Nanobody swaps against an Acidobacteriota acyl-CoA thioesterase

The target was an acyl-CoA thioesterase from Acidobacteriota, and the sequence used may be only one domain of it. Enzymes of this family split the thioester bond that joins an acyl chain to coenzyme A.

Target sequence: MGEPYCWRSRIRFSDTDASGRIHYSAMFRHMEAAEDEFLRTIGFPYAETEPASQLSFPRVHVEAQFVGPLHYDDEVETQVTVERVGESSFTLYFMSVANGAAVARGRITAVCMSIATQRSTPLPDGLAEALRAHRG

The binder was a nanobody of 112 residues.

Starting sequence: EVQLVESGGGLVQAGGSLRLSCVASGITIDDRDMAWYRQPPGNERDWVATIKMSLKVYADSVKGRFTVSRDNAKNTLYLQMNSLEPEDTATYYCWDWDSEIWGQGTLVTVSS

Numbering runs sequentially along each chain, so it will not match standard antibody schemes. The site on the target was mostly strand surface. Its positive charge came from R105 and R107, with R135 on a loop near the chain end. E63 and E83 supplied negative charge, Y93 and M95 offered aromatic and greasy surface, and G100 and G136 exposed backbone. The nanobody met this surface with all three CDRs and two framework residues: W47 lay on M95, A101 and A102, and D60 paired backbone to backbone with G100.

Structures and binding outcomes alike were computed, not measured, and any of them may be mistaken. Each step was compared with the parent sequence, meaning the best design so far. A step predicted to bind better became the new parent sequence; otherwise its swaps were dropped.

1. What D33→K with D98→A produced, where the target is concerned, was much weaker predicted binding. In the parent sequence, D33 in CDR1 formed a salt bridge with target R105 and a hydrogen bond to Y93, while D98 in CDR3 formed salt bridges with R105 and R107. The variant could not be placed reliably, so its new contacts are unknown. A likely reason is charge: the pair removed two acids facing arginines and added a lysine beside them.

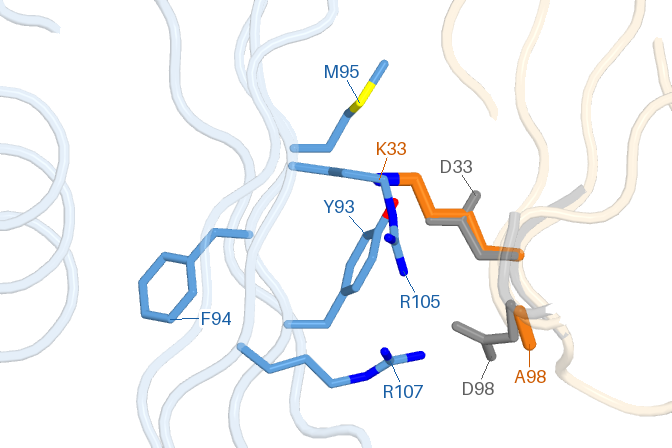
Old side chains in gray and new ones in orange for D33→K and D98→A, laid onto the earlier pose, with target residues including Y93, R105 and R107 in blue. In every panel, a dashed line is a polar contact in that particular model; the text follows the consensus of the predictions, so the two can differ.

2. It seemed that the S54→V, A59→G variant would bind the target less strongly than the parent sequence, by the model's estimate. S54, in CDR2, used its side chain to hydrogen-bond the backbone of target G136. V54 rested against G136 and paired with it through backbone alone. A59 had only a marginal contact with G100, and G59 was no different. The loss of a polar side chain at 54 may have mattered, though the pair was not separated.

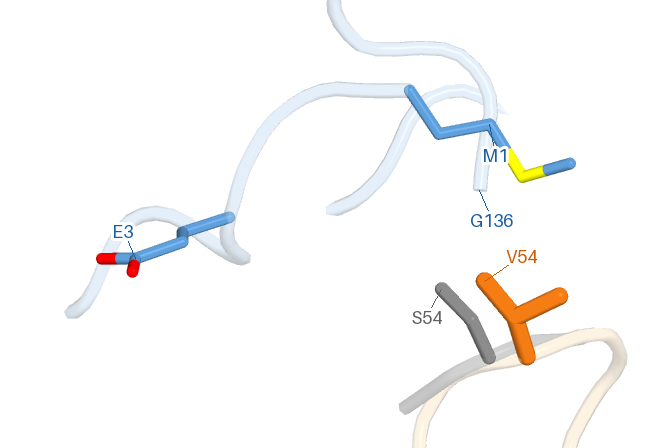
S54→V beside target residues M1, E3 and G136.

3. Entry type: variant. Change: M53→Q, L55→Y. Predicted verdict: strongly destabilizing for binding. Both residues sat in CDR2. M53 covered target E83, R135 and G136, and L55 lay against P4, Q79 and Y93. No trustworthy arrangement emerged for Q53 or Y55. Both swaps put more polar groups where greasy side chains had been, which may explain the drop, but the step cannot say which of them did the harm.

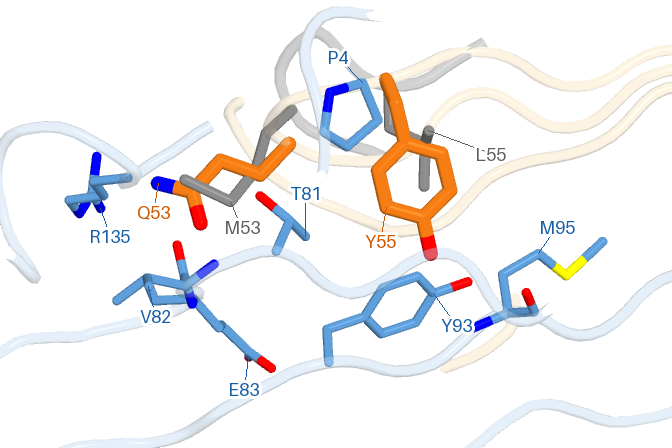
M53→Q and L55→Y laid onto the earlier pose, near target residues P4, E83, Y93 and R135.

4. Mutation: D33→F, L55→R; predicted binding call: greatly weakened relative to the parent sequence. D33 again gave up its salt bridge with target R105 and its hydrogen bond to Y93, this time for an uncharged aromatic ring. L55 gave up a greasy side chain, in contact with P4, Q79 and Y93, for a charged one. The model was unsure where the variant sat. The missing negative charge opposite R105 is a plausible cause, with R55 as a possible second burden.

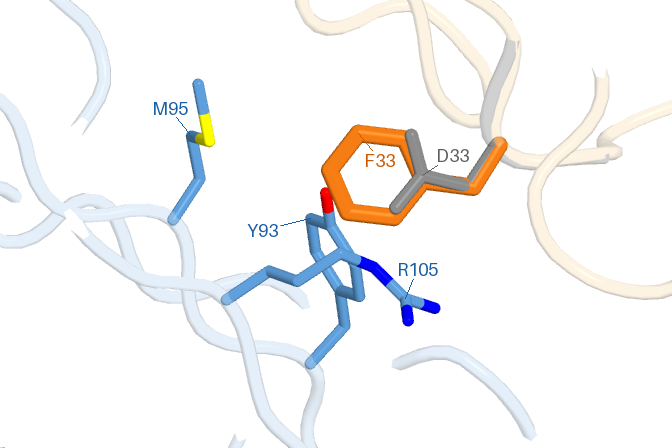
D33→F laid onto the earlier pose, near target residues Y93, M95 and R105.

5. What K52→F with S54→N produced, where the target is concerned, was weaker predicted binding. K52, in CDR2, had formed a salt bridge with target E83 and lain along Y93, although it also sat close to the like-charged R107. F52 still touched E83 and Y93 but could not form the salt bridge. N54 kept to G136 through backbone pairing and contact, without the side-chain hydrogen bond of S54. D33 also lost some of its contact with R105. The lost charge pairing with E83 probably contributed.

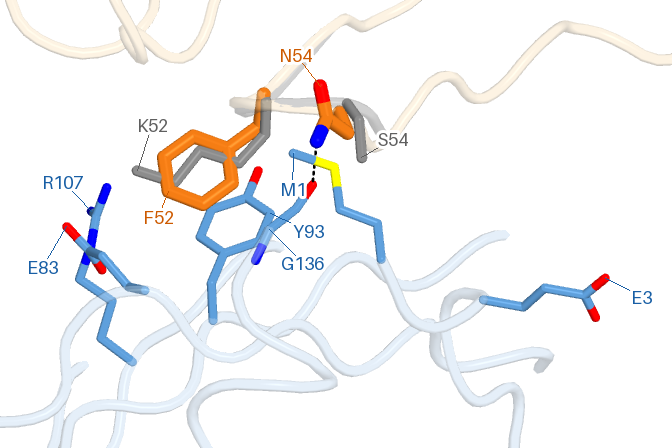
K52→F and S54→N near target residues E83, Y93, R107 and G136.

6. It seemed, on the computed ranking, that the S54→A, D98→Q variant would bind the target less strongly than the parent sequence. A54 stayed against target G136 and paired with its backbone, but had no side-chain group to hydrogen-bond it. Q98 made no lasting contact, whereas D98 had bridged both R105 and R107. Glutamine is polar but uncharged, so the loss of those two charge pairings is a reasonable suspect.

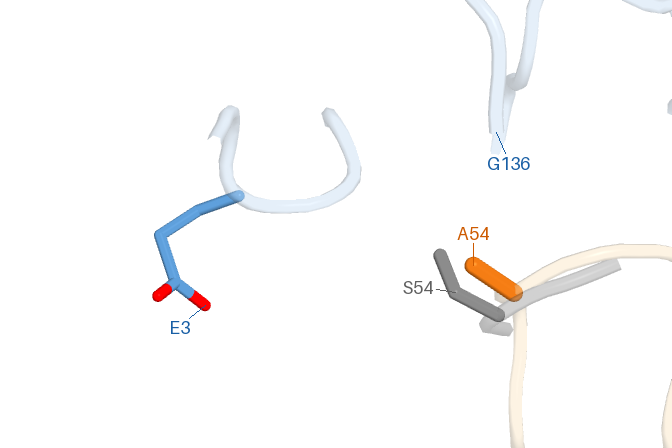
S54→A near target residues E3 and G136.

7. Entry type: variant. Change: D31→E, W97→F. Predicted verdict: neutral for binding. D31, in CDR1, formed a salt bridge with target R135, and E31 kept it. W97, in CDR3, had lain against Q65, V67 and R105; F97 held on to V67 and R105 but let go of Q65. Both swaps preserved the general character of the side chain, acid for acid and aromatic for aromatic, which may be why little changed. Neither was carried forward.

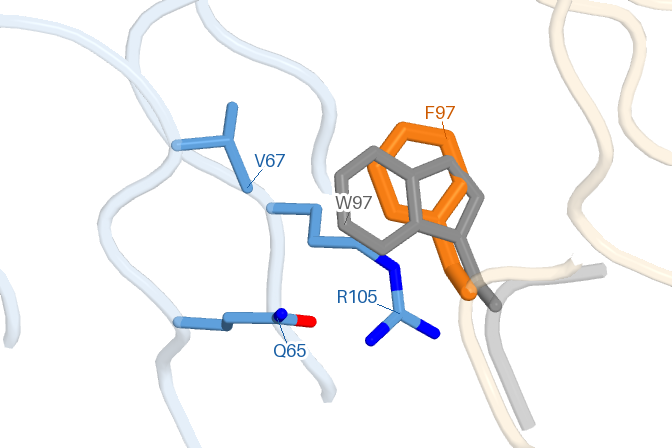
W97→F near target residues Q65, V67 and R105.

8. Mutation: K52→F, S54→G; predicted binding call: greatly weakened relative to the parent sequence. K52 and its salt bridge with target E83 were replaced as in step 5, but here residue 54 lost its side chain altogether, and with it the hydrogen bond to the backbone of G136. The resulting pose was too uncertain to read. Glycine also makes a loop more flexible, which might account for a larger predicted loss than N54 gave beside the same F52.

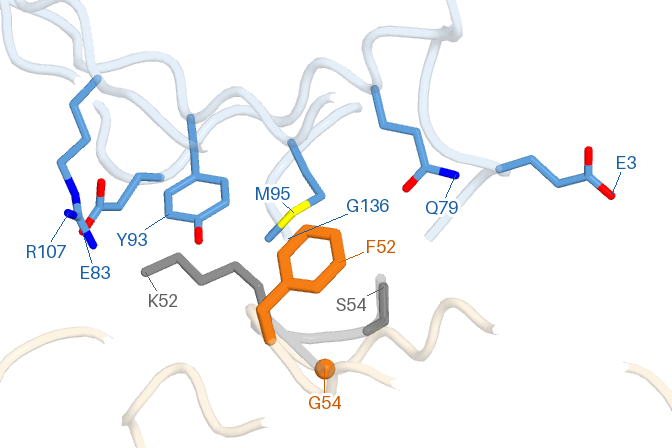
K52→F and S54→G near target residues E83, Y93, R107 and G136.

9. What S54→D with V57→G produced, where the target is concerned, was much weaker predicted binding. S54 had hydrogen-bonded the backbone of target G136, and V57, also in CDR2, had only grazed Q79, M95 and V97. The model did not commit to a position for the variant. D54 placed a charge where a small neutral group had been, and that may have been costly, but G57 was changed at the same time.

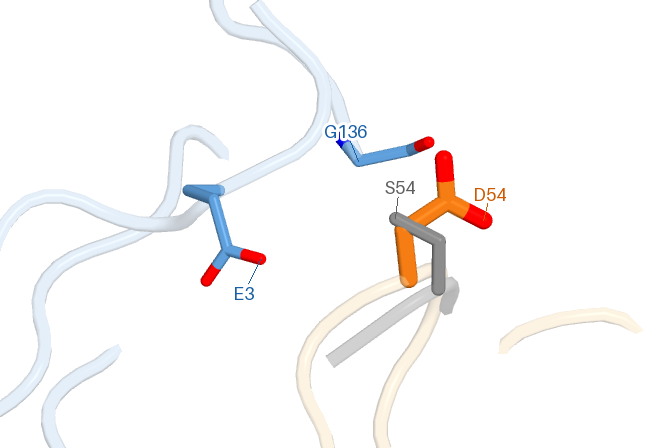
S54→D near target residues E3 and G136.

10. It seemed that the L55→G, V57→F variant would bind the target far less strongly than the parent sequence, according to the prediction. L55 lost its whole side chain, and so its means of covering target P4, Q79 and Y93. V57, which had made only slight contact, became a large aromatic. With no dependable pose, nothing can be said about what F57 touched. The gap left at 55 is the likelier problem, though the step does not prove it.

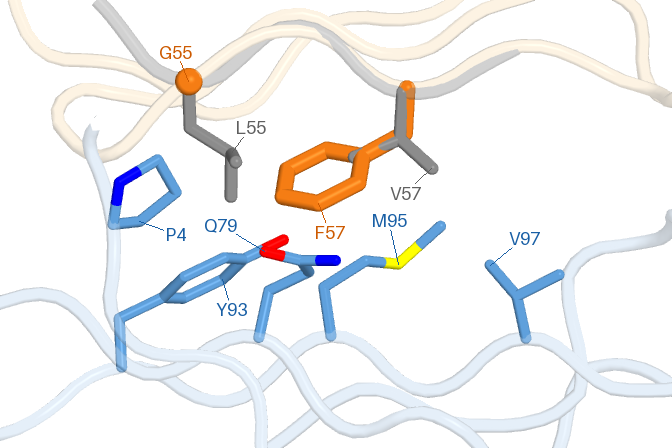
L55→G and V57→F laid onto the earlier pose, near target residues P4, Q79, Y93 and M95.

11. Entry type: variant. Change: D31→E, E100→Q. Predicted verdict: stabilizing for binding. E31 kept the salt bridge with target R135. E100, in CDR3, had hardly touched Q65, whereas Q100 hydrogen-bonded it. Nearby, T50 gained a hydrogen bond to R105, and W95 came to rest on Q65 and R105. In exchange, W97 left V67 and D98 lost its salt bridge with R105. The new polar match between Q100 and Q65 may have helped, but the two swaps were not tested apart. Both were carried forward, making a new parent sequence.

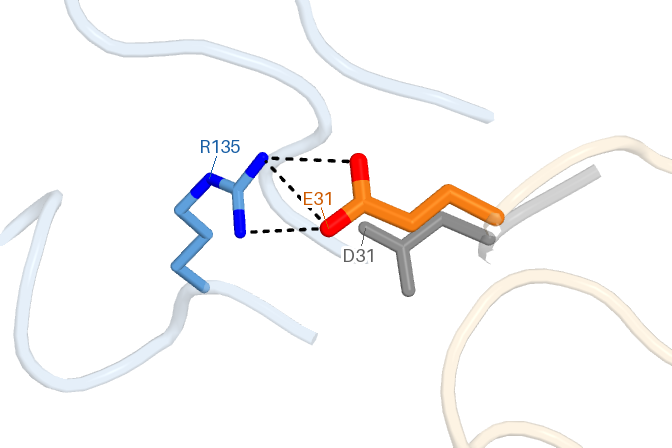
D31→E beside target residue R135.

12. Mutation: D33→T, S54→D; predicted binding call: greatly weakened relative to the new parent sequence. D33 still had its salt bridge with target R105 and its hydrogen bond to Y93, and S54 still bonded to G136. Threonine is polar but carries no charge, so it could not replace the salt bridge, which probably hurt. D54 was a second possible cause. The variant's contacts could not be resolved.

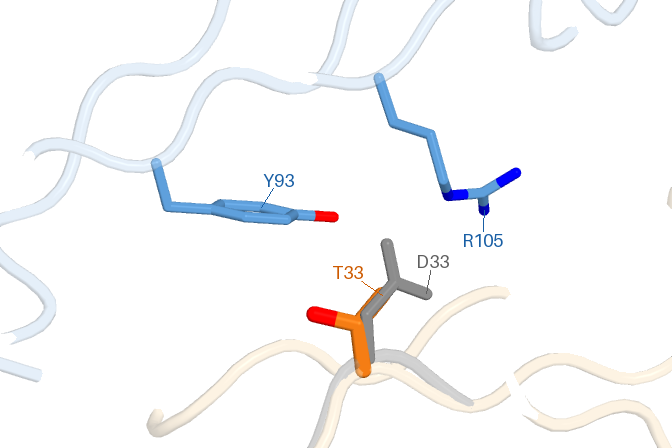
D33→T laid onto the earlier pose, near target residues Y93 and R105.

13. What T50→L with D98→G produced, where the target is concerned, was much weaker predicted binding. T50, in CDR2, lay on target M95 and hydrogen-bonded R105. D98 held a salt bridge with R107, despite sitting near the like-charged E63. Neither replacement could offer those polar contacts, which is a plausible reason for the fall. The pose was too doubtful to show what L50 did instead.

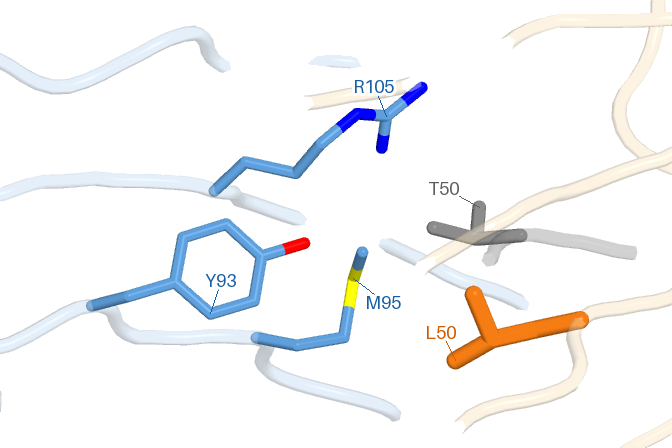
T50→L near target residues Y93, M95 and R105.

14. It seemed, by prediction, that the V57→W, A59→V variant would bind the target more strongly than the parent sequence. V57 had only skimmed the surface. W57 lay across target Q79, Y93 and M95 and hydrogen-bonded Q79. V59 made light contact with G100 and A101, little more than A59 had. L55 shifted, leaving Q79 and Y93 and gaining T81. The broad new contact from W57 is the likeliest source of the gain, although V59 came with it. Both swaps joined E31 and Q100 in the parent sequence.

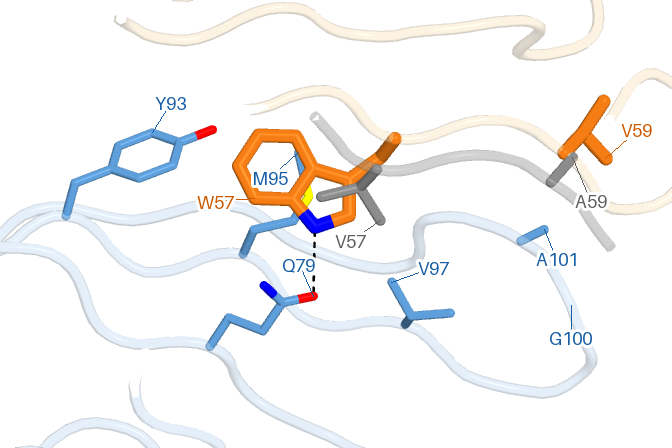
V57→W and A59→V near target residues Q79, Y93, M95, G100 and A101.

15. Entry type: variant. Change: D33→G, W97→F. Predicted verdict: strongly destabilizing for binding. G33 had no side chain to meet target R105 or Y93. W97 by now covered E63, Q65, Y93, R105, G106 and R107 and hydrogen-bonded Q65, a bond phenylalanine cannot make. The model found no firm placement. Losing the acid at 33 is the likelier cause, since F97 had been tolerated in step 7, but that was in an earlier parent sequence.

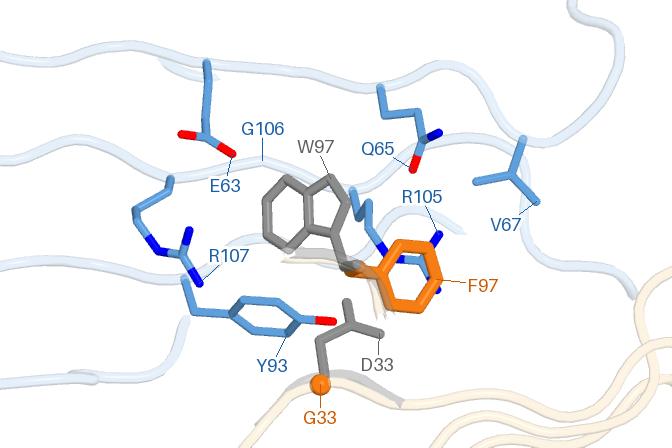
D33→G and W97→F laid onto the earlier pose, near target residues Q65, Y93, R105 and R107.

16. Mutation: D33→I, L55→Y; predicted binding call: greatly weakened relative to the parent sequence. Isoleucine offered neither a charge for target R105 nor a hydrogen bond for Y93. L55, now against P4 and T81, became a larger and more polar tyrosine. The prediction gave no clear view of either new side chain. A greasy group facing an arginine is a poor exchange for an acid, which may explain much of the loss.

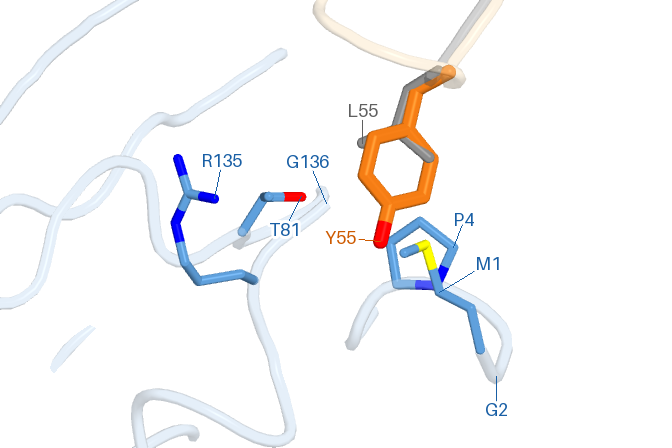
L55→Y laid onto the earlier pose, near target residues P4, T81, R135 and G136.

17. What W97→Q with D98→W produced, where the target is concerned, was much weaker predicted binding. The parent sequence had the broad W97 over target Q65, Y93 and R105, next to D98 in its salt bridge with R107. The variant moved the tryptophan one place along and removed the acid. Where CDR3 then settled was unclear. The lost charge opposite R107 and the lost aromatic surface at 97 could each have contributed.

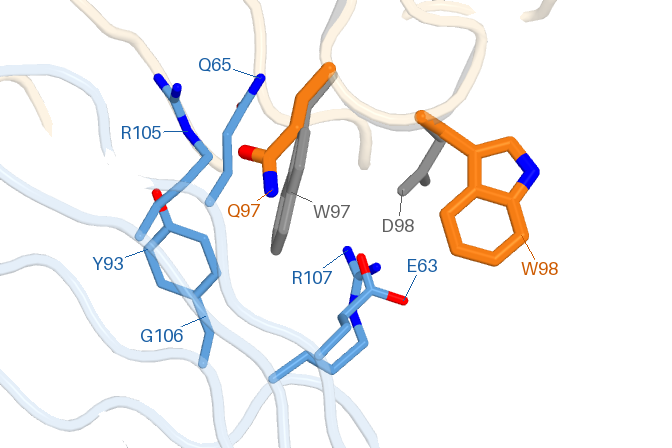
W97→Q and D98→W laid onto the earlier pose, near target residues E63, Q65, R105 and R107.

18. It seemed that the T50→W, S54→L variant would bind the target far less strongly than the parent sequence, as modelled. W50 touched target V67, M95 and R105 and hydrogen-bonded Y93, but the hydrogen bond from T50 to R105 was gone. L54 swapped its bond with G136 for contact with M1. W97 also lost Y93 and R107. The bulk of W50 may have disturbed its neighbors, so added contact at one position did not make up for the rest.

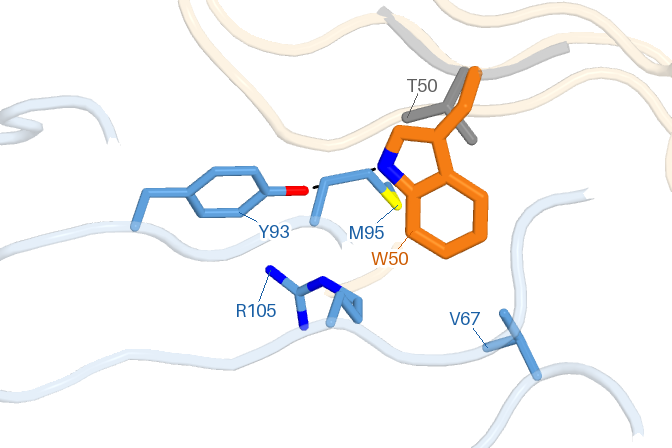
T50→W near target residues V67, Y93, M95 and R105.

The best design overall was the one from step 14, which carried D31→E, V57→W, A59→V and E100→Q.

Final sequence: EVQLVESGGGLVQAGGSLRLSCVASGITIDERDMAWYRQPPGNERDWVATIKMSLKWYVDSVKGRFTVSRDNAKNTLYLQMNSLEPEDTATYYCWDWDSQIWGQGTLVTVSS

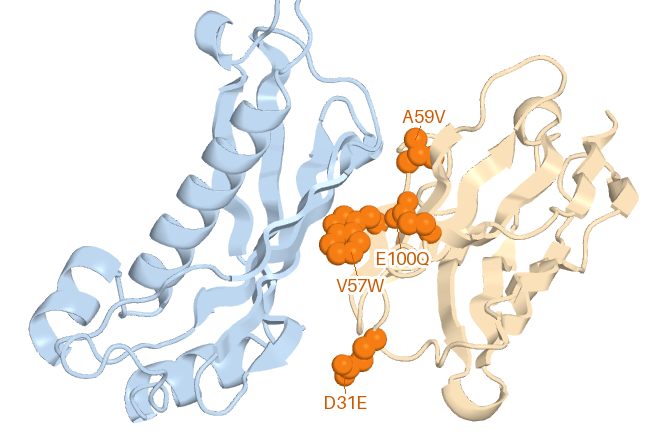
The whole final complex, with the target in pale blue, the binder in pale orange and the side chains that differ from the start as orange spheres.

What this target wants from a binder, as far as the predictions go, is acid opposite its arginines. D33 was the most consistent case: K, F, T, G and I all came with large predicted losses, always beside a second swap. D98 is also best kept, since A, Q, G and W all accompanied losses. At 31, either acid kept the salt bridge with R135.

In CDR2, the predictions favor a small hydroxyl side chain at 54 to bond with G136; V, N, A, G, D and L all appeared in weaker designs. Position 50 seems to suit compact, polar threonine better than L or W. Position 55 favors a mid-sized greasy residue over Y, R or G. K52, facing E83, looks worth keeping, and so does M53, though it was tested only once. Tryptophan at 57 is favored for its reach over Q79, Y93 and M95, while F57 failed beside L55→G, so that comparison is not clean.

In CDR3, a broad aromatic at 97 is favored, with tryptophan the safer choice, and Q100 suits Q65. Above all, the predictions advise against removing acids near R105 and R107, or putting bulk at 50 or charge at 54. Because every step changed two residues, single swaps would be the most useful next test.